# Mutating a minibinder against a DUF1904 family protein

The target was a DUF1904 family protein from Odoribacteraceae: MPFFKFHFVEASRMAGVSRRMADRLQETIGCPREHIVFELIHSSVVEDVTIKSGNDWPYVEVDYFERPPEVQHEVAKVIYECLMAAGYQNSDVYFRYLTPENYYENGACLK

The starting minibinder: DPARLAMDEVRYRARRLGIRLSDDELDLLARIFRERWERRRAEAGGSTDSEVVARLFARIIHELMEIVLEMHR

Predicted complex (target, then binder):
């Protein structure tokens, strides 16, 4: 199970690649399709006294249960390739690991 | 240890199905994971190709979930 949070992307561009990205991420991660949900994070950036929304350099936060480095490399590759297909030449992806001790479902600790 | 990592996901998927795995069940599943992982990694020549490793890791977790469902019929 992973959480994918995309910052500084246009929704229409992400909708155009969302099926391919979900298919490839499901294949790589091997989780049920309903576990693959993409959040688009709306934000504004202040740069040189200008306020912007959307950026040509998106970043993606992945929160999931840790996997071997080779799996993580493949996930990062899939995200990068799909962002390229959406027209983003540059992007960042980083990972944060969930643990059962720190995960609660309906108020119940997973551990 | 790939088996330890896999057990976090197996525990999560089981809970989504309403199944709480015991420590003994997780120990059994981890041993099965290690056996299959080691064997199939050796059959693949110890490849570090990310796609190969990712598909192997995912496939073994899928197989463990089938065992979980059988144990909790």
């Amino acid at each position: 199970m992973p959480f994918f949070k995309f910052h500084f992307v246009e929704a229409s561009r992400m909708a155009g690649v969302s099926r391919r990205m979900a298919d490839r991420l499901q294949e790589t991660i091997g989780c049920p399709r309903e576990h693959i949900v993409f959040e688009l994070i709306h934000s504004s950036v202040v740069e040189d006294v200008t306020i912007k929304s959307g950026n040509d350099w998106p970043y993606v936060e992945v929160d999931y249960f840790e996997r071997p480095p080779e799996v993580q490399h493949e996930v990062a590759k899939v995200i990068y390739e799909c962002l390229m297909a959406a027209g983003y030449q540059n992007s960042d992806v980083y990972f944060r690991y969930l643990t059962p001790e720190n995960y609660y479902e309906n108020g119940a600790c997973l551990k | 240890d790939p088996a330890r990592l896999a057990m976090d996901e197996v525990r999560y998927r089981a809970r989504r199905l309403g199944i709480r795995l015991s420590d003994d069940e997780l120990d059994l599943l981890a041993r099965i994971f290690r056996e299959r992982w080691e064997r199939r990694r050796a059959e693949a020549g110890g490849s570090t190709d990310s796609e190969v490793v990712a598909r192997l890791f995912a496939r073994i977790i899928h197989e463990l979930m089938e065992i979980v469902l059988e144990m909790h019929r």

All structures and changes in binding described here were predicted by computation, not measured.

## L5V and Y12R

With L5V and Y12R in the binder's first helix, predicted affinity fell far below that of the starting design, which served as the initial template. Binder Leu5 had rested against target Glu66, Arg67 and Pro68, and binder Tyr12 among target Met1, His35, Phe65, Tyr103 and Leu110. The variant could not be placed reliably. Putting a charge among those largely hydrophobic and aromatic residues may have been costly, but so may shortening the leucine.

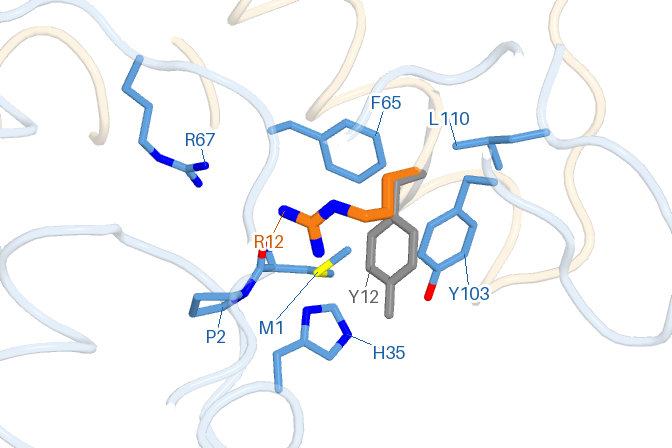
Y12R, laid onto the template's pose near target Met1, His35, Phe65, Tyr103 and Leu110, with the old side chain gray, the new one orange and target residues blue. Throughout, dashed lines are the polar contacts of just the one model drawn; the text counts only contacts that most of the models share.

## R15K and S50D

Combining R15K in the first helix with S50D in the third left predicted affinity about level. Binder Lys15 still touched target Leu110 but lacked arginine's hydrogen bonds to the backbone of Cys109 and Leu110. Binder Asp50 lay against target Glu70 and His73, giving up serine's hydrogen bond to target Glu74. These bonds were apparently dispensable or compensated for, and the template stayed.

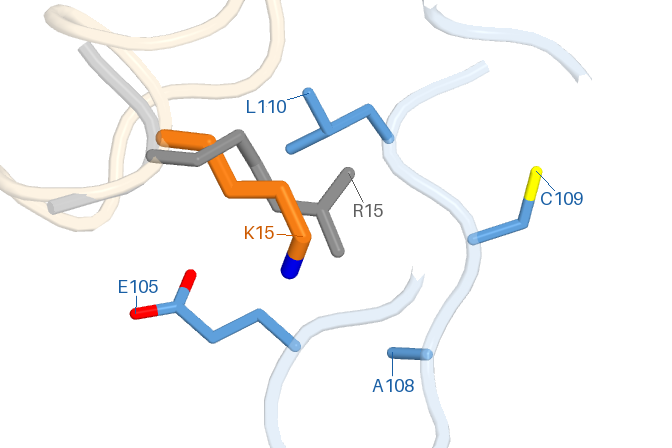
R15K beside target Glu105, Ala108, Cys109 and Leu110.

## L5R

The modelled interaction got weaker with L5R. Like the leucine, binder Arg5 lay along target Glu66, Arg67 and Pro68, and it added a salt bridge to Glu66. Elsewhere, the backbone of binder Glu51 lost its hydrogen bond to target Glu74. Salt bridges often barely repay the cost of stripping water from their charges, and leucine's nonpolar shape probably fitted this loop better.

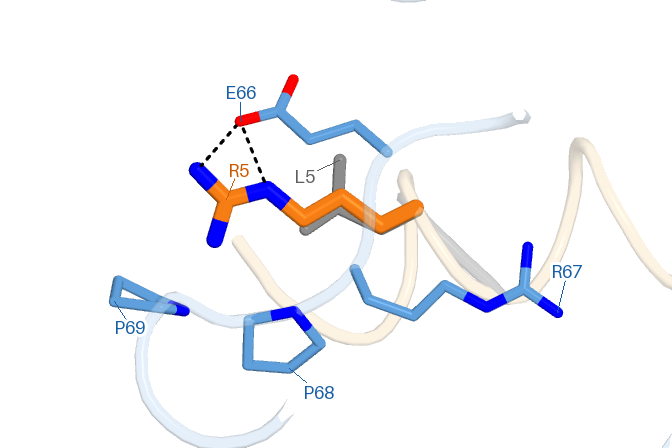
L5R alongside target Glu66, Arg67, Pro68 and Pro69.

## E9Q and A54S

The variant carrying E9Q and A54S came out behind in the prediction. In the binder's first helix, Glu9 had formed a salt bridge with target Arg67 and a hydrogen bond to the backbone of target Met1. Neutral Gln9 instead hydrogen-bonded to Arg67 and the backbone of target Phe65. In the third helix, Ser54 kept alanine's contacts with target Val71 and Glu74. Either the lost charge pairing or a hydroxyl beside the valine could have been responsible.

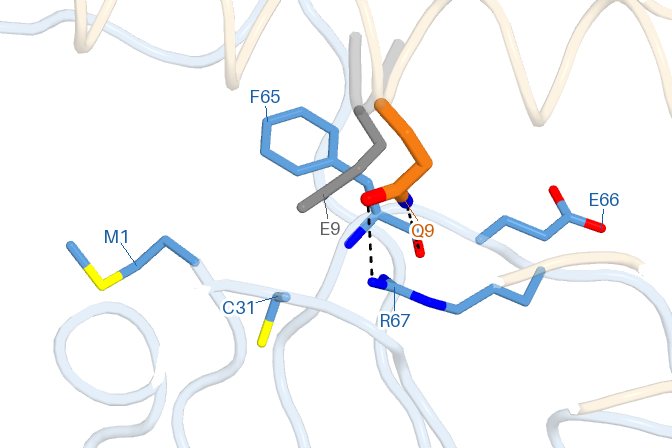
E9Q near target Met1, Phe65, Glu66 and Arg67.

## F57W

F57W, in the third helix, made no appreciable difference to predicted affinity. The binder's tryptophan covered target Arg67, Pro68 and Val71, just as phenylalanine had. The site seemed to accept a larger aromatic ring without rewarding it, and the template kept Phe57.

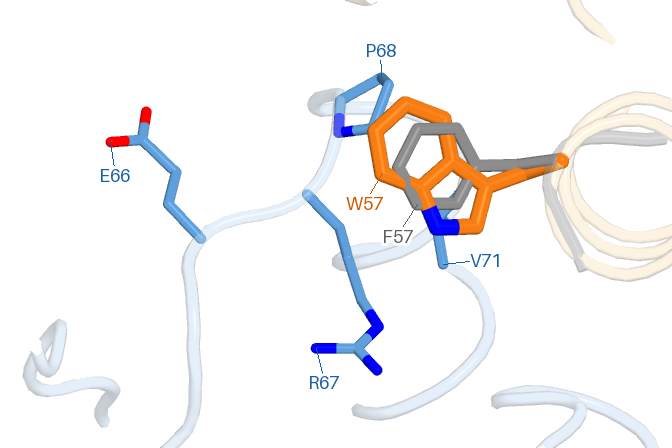
F57W with target Glu66, Arg67, Pro68 and Val71.

## L5A and R11Q

Together, L5A and R11Q made the modelled interaction much weaker, and no dependable bound structure emerged. Alanine removed most of the side chain that had met target Glu66, Arg67 and Pro68. Further along the first helix, shorter, uncharged glutamine replaced an arginine that had stretched across target Pro100, Leu110 and Lys111. Lost packing was a plausible cause at either site.

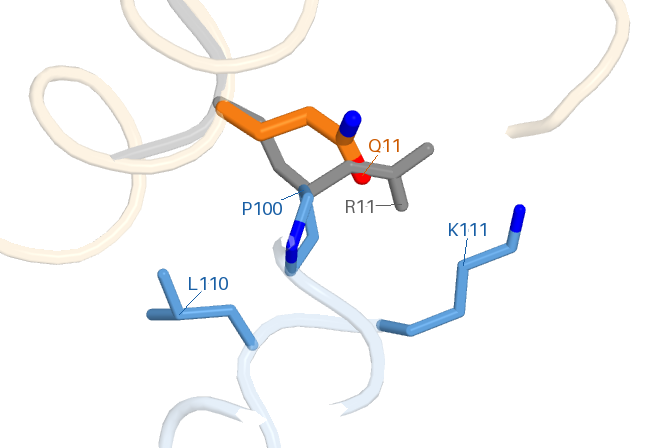
R11Q next to target Pro100, Leu110 and Lys111.

## Y12I

Predicted affinity was lower with Y12I. Binder Ile12 still reached target Met1, Phe65, Tyr103 and Leu110, but no longer His35. Binder Arg16 picked up contacts with Met1 and His35, while binder Glu9 lost its hydrogen bond to the Met1 backbone. Hydrophobicity alone thus seemed insufficient: tyrosine's long, flat side chain probably filled this site better than a short, branched one.

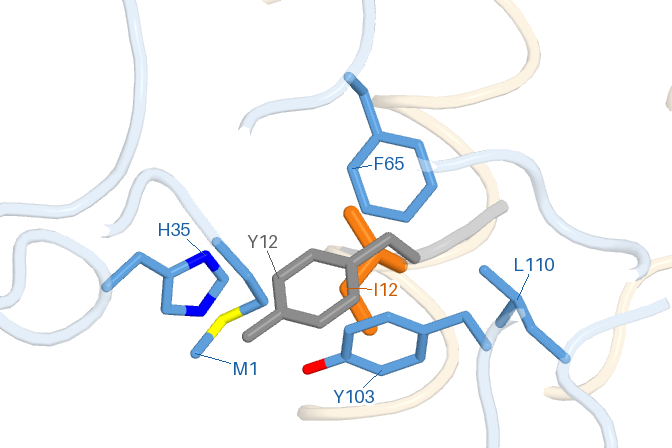
Y12I among target Met1, His35, Phe65, Tyr103 and Leu110.

## R11K and F57R

Pairing R11K with F57R put the variant far behind in the prediction, with too uncertain a placement to assign contacts. Lysine preserved the charge at binder position 11, though not arginine's flat tip. At position 57, a positive side chain replaced the ring that had covered target Pro68, Val71 and the likewise positive Arg67. That was the more suspicious change chemically, but neither mutation was tested alone.

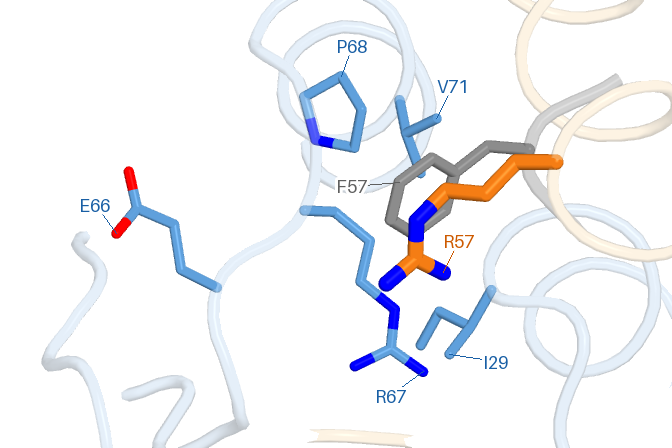
F57R near target Ile29, Arg67, Pro68 and Val71.

## A54G and A58F

With A54G and A58F in the third helix, predicted affinity fell steeply and the binder had no trustworthy placement. Binder Ala54 had sat against target Val71 and Glu74, whereas binder Ala58 had only grazed target Thr28, Ile29 and Gly30. Glycine removes a methyl group and tends to destabilize helices, and phenylalanine may have been too bulky for the gap. The starting design remained the template.

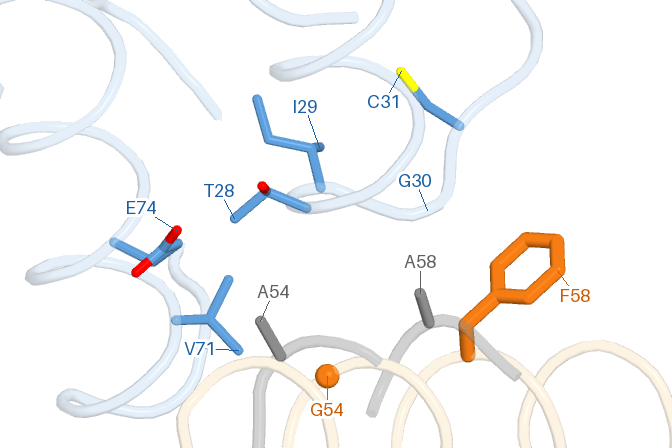
A54G and A58F with target Thr28, Ile29, Gly30, Val71 and Glu74.

## R13Q and E51R

Predicted affinity rose with R13Q and E51R, and this variant became the template. In the binder's first helix, Arg13 had been close to the positive target Arg67. Gln13 removed that charge, kept the hydrogen bond to the backbone of target Gly30, and touched target Pro32 instead of Cys31.

In the third helix, binder Glu51 had been near the negative target Glu74. Arg51 kept the backbone hydrogen bond to that residue and also packed against it. Both mutations plausibly relieved repulsion between like charges, although their contributions could not be separated.

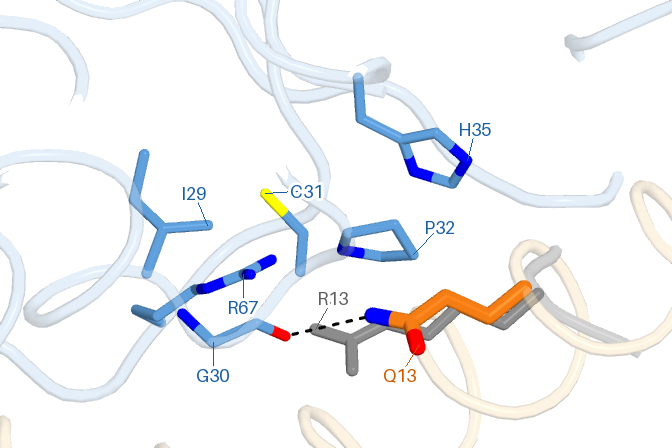
R13Q beside target Gly30, Cys31, Pro32 and Arg67.

## E9D

On the new template, E9D left the modelled interaction essentially unchanged and was not adopted. Binder Asp9 retained both the packing and the salt bridge with target Arg67. In this setting, a shorter side chain seemed adequate with the negative charge preserved.

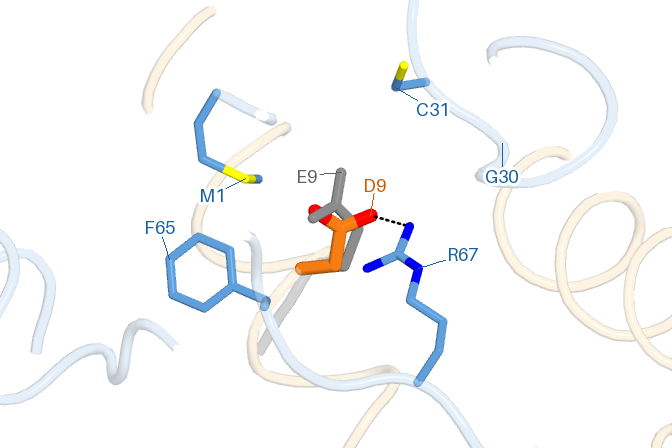
E9D near target Met1, Phe65 and Arg67.

## E9D and V53T

When E9D was joined by V53T in the third helix, predicted affinity fell. Binder Asp9 still paired with target Arg67, and binder Thr53 touched target Glu70 as valine had. However, binder Gln13 and Ser50 lost contact with target Pro32 and His73, respectively. Since E9D alone had been neutral, the comparison pointed to V53T, at least in this combination. Threonine resembles valine in shape, so its added polarity may have been the problem.

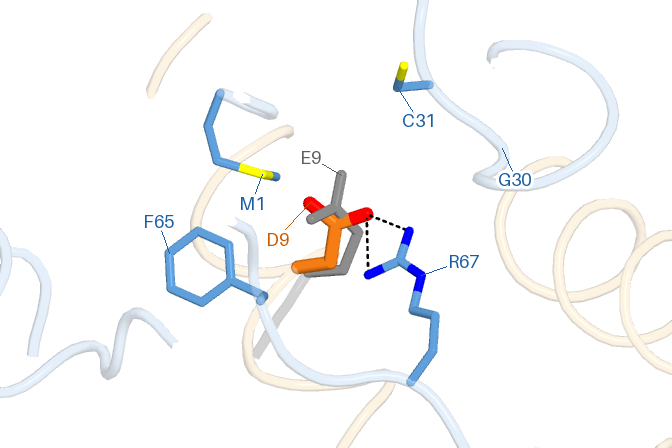
E9D with target Met1, Gly30, Cys31, Phe65 and Arg67.

## L56D

L56D came out ahead in the prediction and joined R13Q and E51R in the template. Neither leucine nor aspartate at this third-helix position touched the target consistently. Elsewhere, binder Glu9 replaced binder Tyr12 in hydrogen-bonding to the target Met1 backbone, and binder Ser50 regained contact with target Glu70. Binder Arg16 lost contact with target His35, and binder Arg51 lost its backbone hydrogen bond to target Glu74. These mixed shifts did not explain the gain.

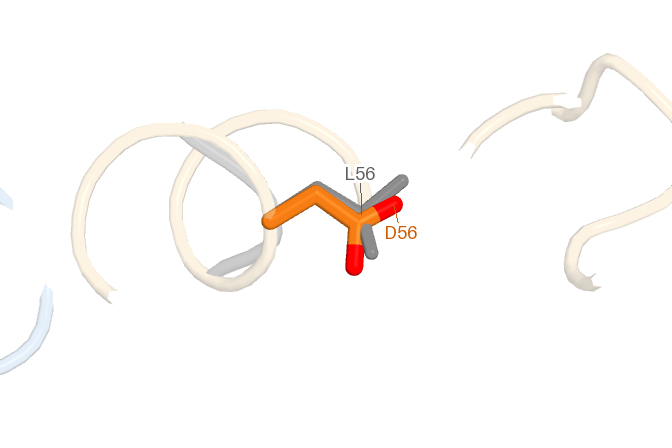
L56D, with no target residue close enough to be drawn.

## E43R and H62R

Predicted affinity held steady with E43R in the second helix and H62R in the third. Neither position made lasting contact with the target before or after mutation. The backbone of binder Arg51 recovered its hydrogen bond to target Glu74 without evident benefit, and neither mutation was kept.

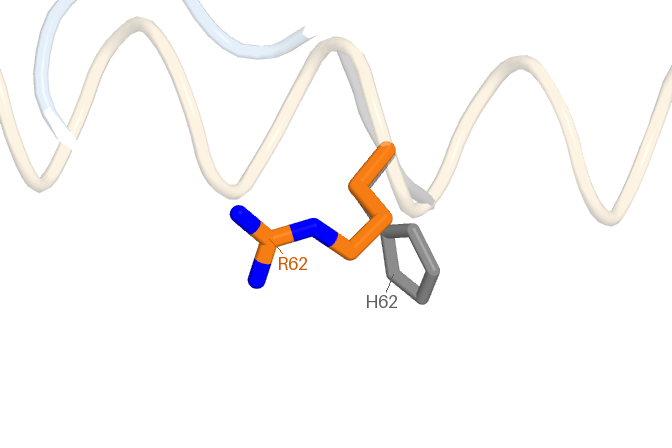
H62R, without any target residue within drawing distance.

## E9D and R20E

The combination of E9D and R20E weakened the modelled interaction. Binder Asp9 held on to target Arg67 but lost the hydrogen bond to the target Met1 backbone. In a binder loop, Arg20 had donated a hydrogen bond to the backbone of target Lys111, whereas Glu20 made no stable contact. Binder Arg11 also lost touch with Lys111. R20E was the likelier cause, although E9D had been neutral only on an earlier template, where Glu9 lacked the Met1 bond.

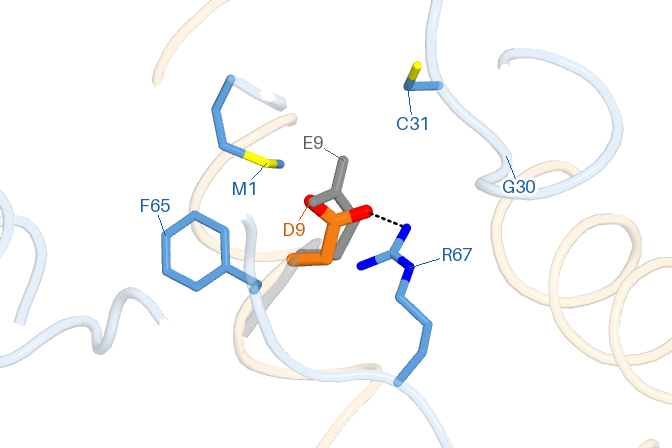
E9D alongside target Met1, Cys31, Phe65 and Arg67.

## R39E and M65I

R39E in the second helix and M65I in the third roughly tied with the template in the prediction. The old and new side chains alike had no persistent contact with the target, consistent with the lack of effect. Neither was carried forward.

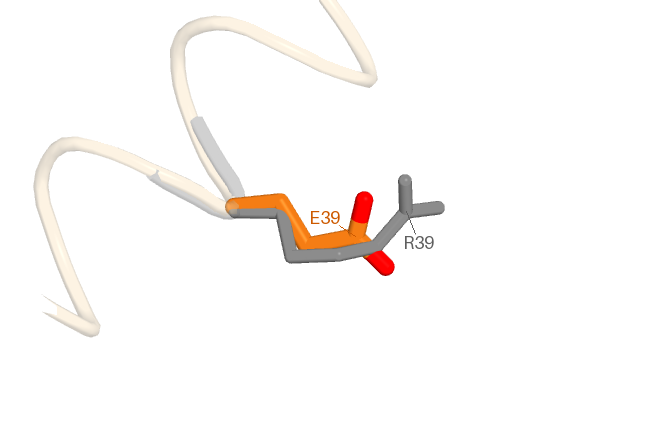
R39E, with no target residue near enough to show.

## Y12L and R15I

The variant with Y12L and R15I had lower predicted affinity. Binder Leu12 touched target Met1, Phe65 and Leu110 but missed His35 and Tyr103. Binder Ile15 stayed against Leu110, but its side chain could not hydrogen-bond to the backbone of target Cys109 and Leu110, a role that binder Arg20 took over. The reduced packing at position 12 echoed Y12I, though R15I may also have contributed.

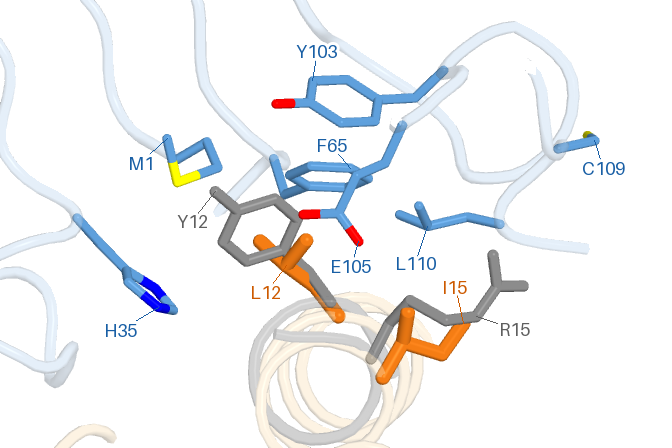
Y12L and R15I among target Met1, His35, Phe65, Tyr103, Cys109 and Leu110.

## E9N and Q13E

With E9N and Q13E, the modelled interaction got far weaker. Binder Asn9 hydrogen-bonded to target Arg67 and the backbone of target Glu66, but the salt bridge and the bond to target Met1 were gone. Binder Glu13 only skimmed target Gly30, Cys31 and Pro32, losing glutamine's hydrogen bond to Gly30. Glutamate's side chain cannot donate to a backbone carbonyl, which may explain that loss. Binder Pro2, Asp8 and Tyr12 also shed contacts, suggesting that the pair disturbed the first helix more widely.

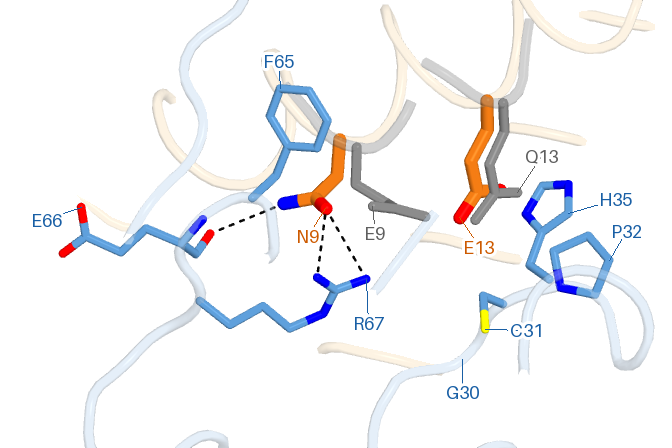
E9N and Q13E near target Gly30, Cys31, Pro32, Glu66 and Arg67.

## R13Q, E51R and L56D together

The best design carried R13Q, E51R and L56D. Its predicted affinity was far higher than that of the starting design, and its interface was modelled with confidence.

Its sequence: DPARLAMDEVRYQARRLGIRLSDDELDLLARIFRERWERRRAEAGGSTDSRVVARDFARIIHELMEIVLEMHR

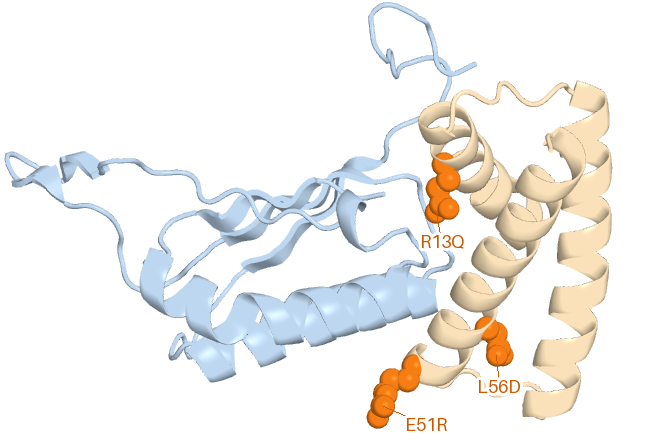
The whole final complex, with the target pale blue, the binder pale orange and the side chains that differ from the start as orange spheres.

## What this target wants from a binder

The predictions favored an interface carried by the binder's first and third helices. Its packing came from tyrosine at position 12 against target Met1, His35, Phe65, Tyr103 and Leu110, leucine at 5 along target Glu66 to Pro68, and phenylalanine or tryptophan at 57 over target Arg67, Pro68 and Val71. Valine at 53, alanine at 54 and 58, and arginine at 11 and 20 also appeared worth keeping, although that evidence came from paired mutations.

Among polar residues, the predictions favored an acid at binder position 9 to pair with target Arg67, and neutral glutamine at 13 by the target Gly30 backbone together with arginine at 51 by target Glu74. Aspartate at 56 was favored for reasons the contacts did not reveal.

The predictions argued against aliphatic replacements for binder Tyr12 and arginine in place of binder Leu5. Less directly, they discouraged like charges near target Arg67 and Glu74, shrinking binder position 5, and adding bulk at 58.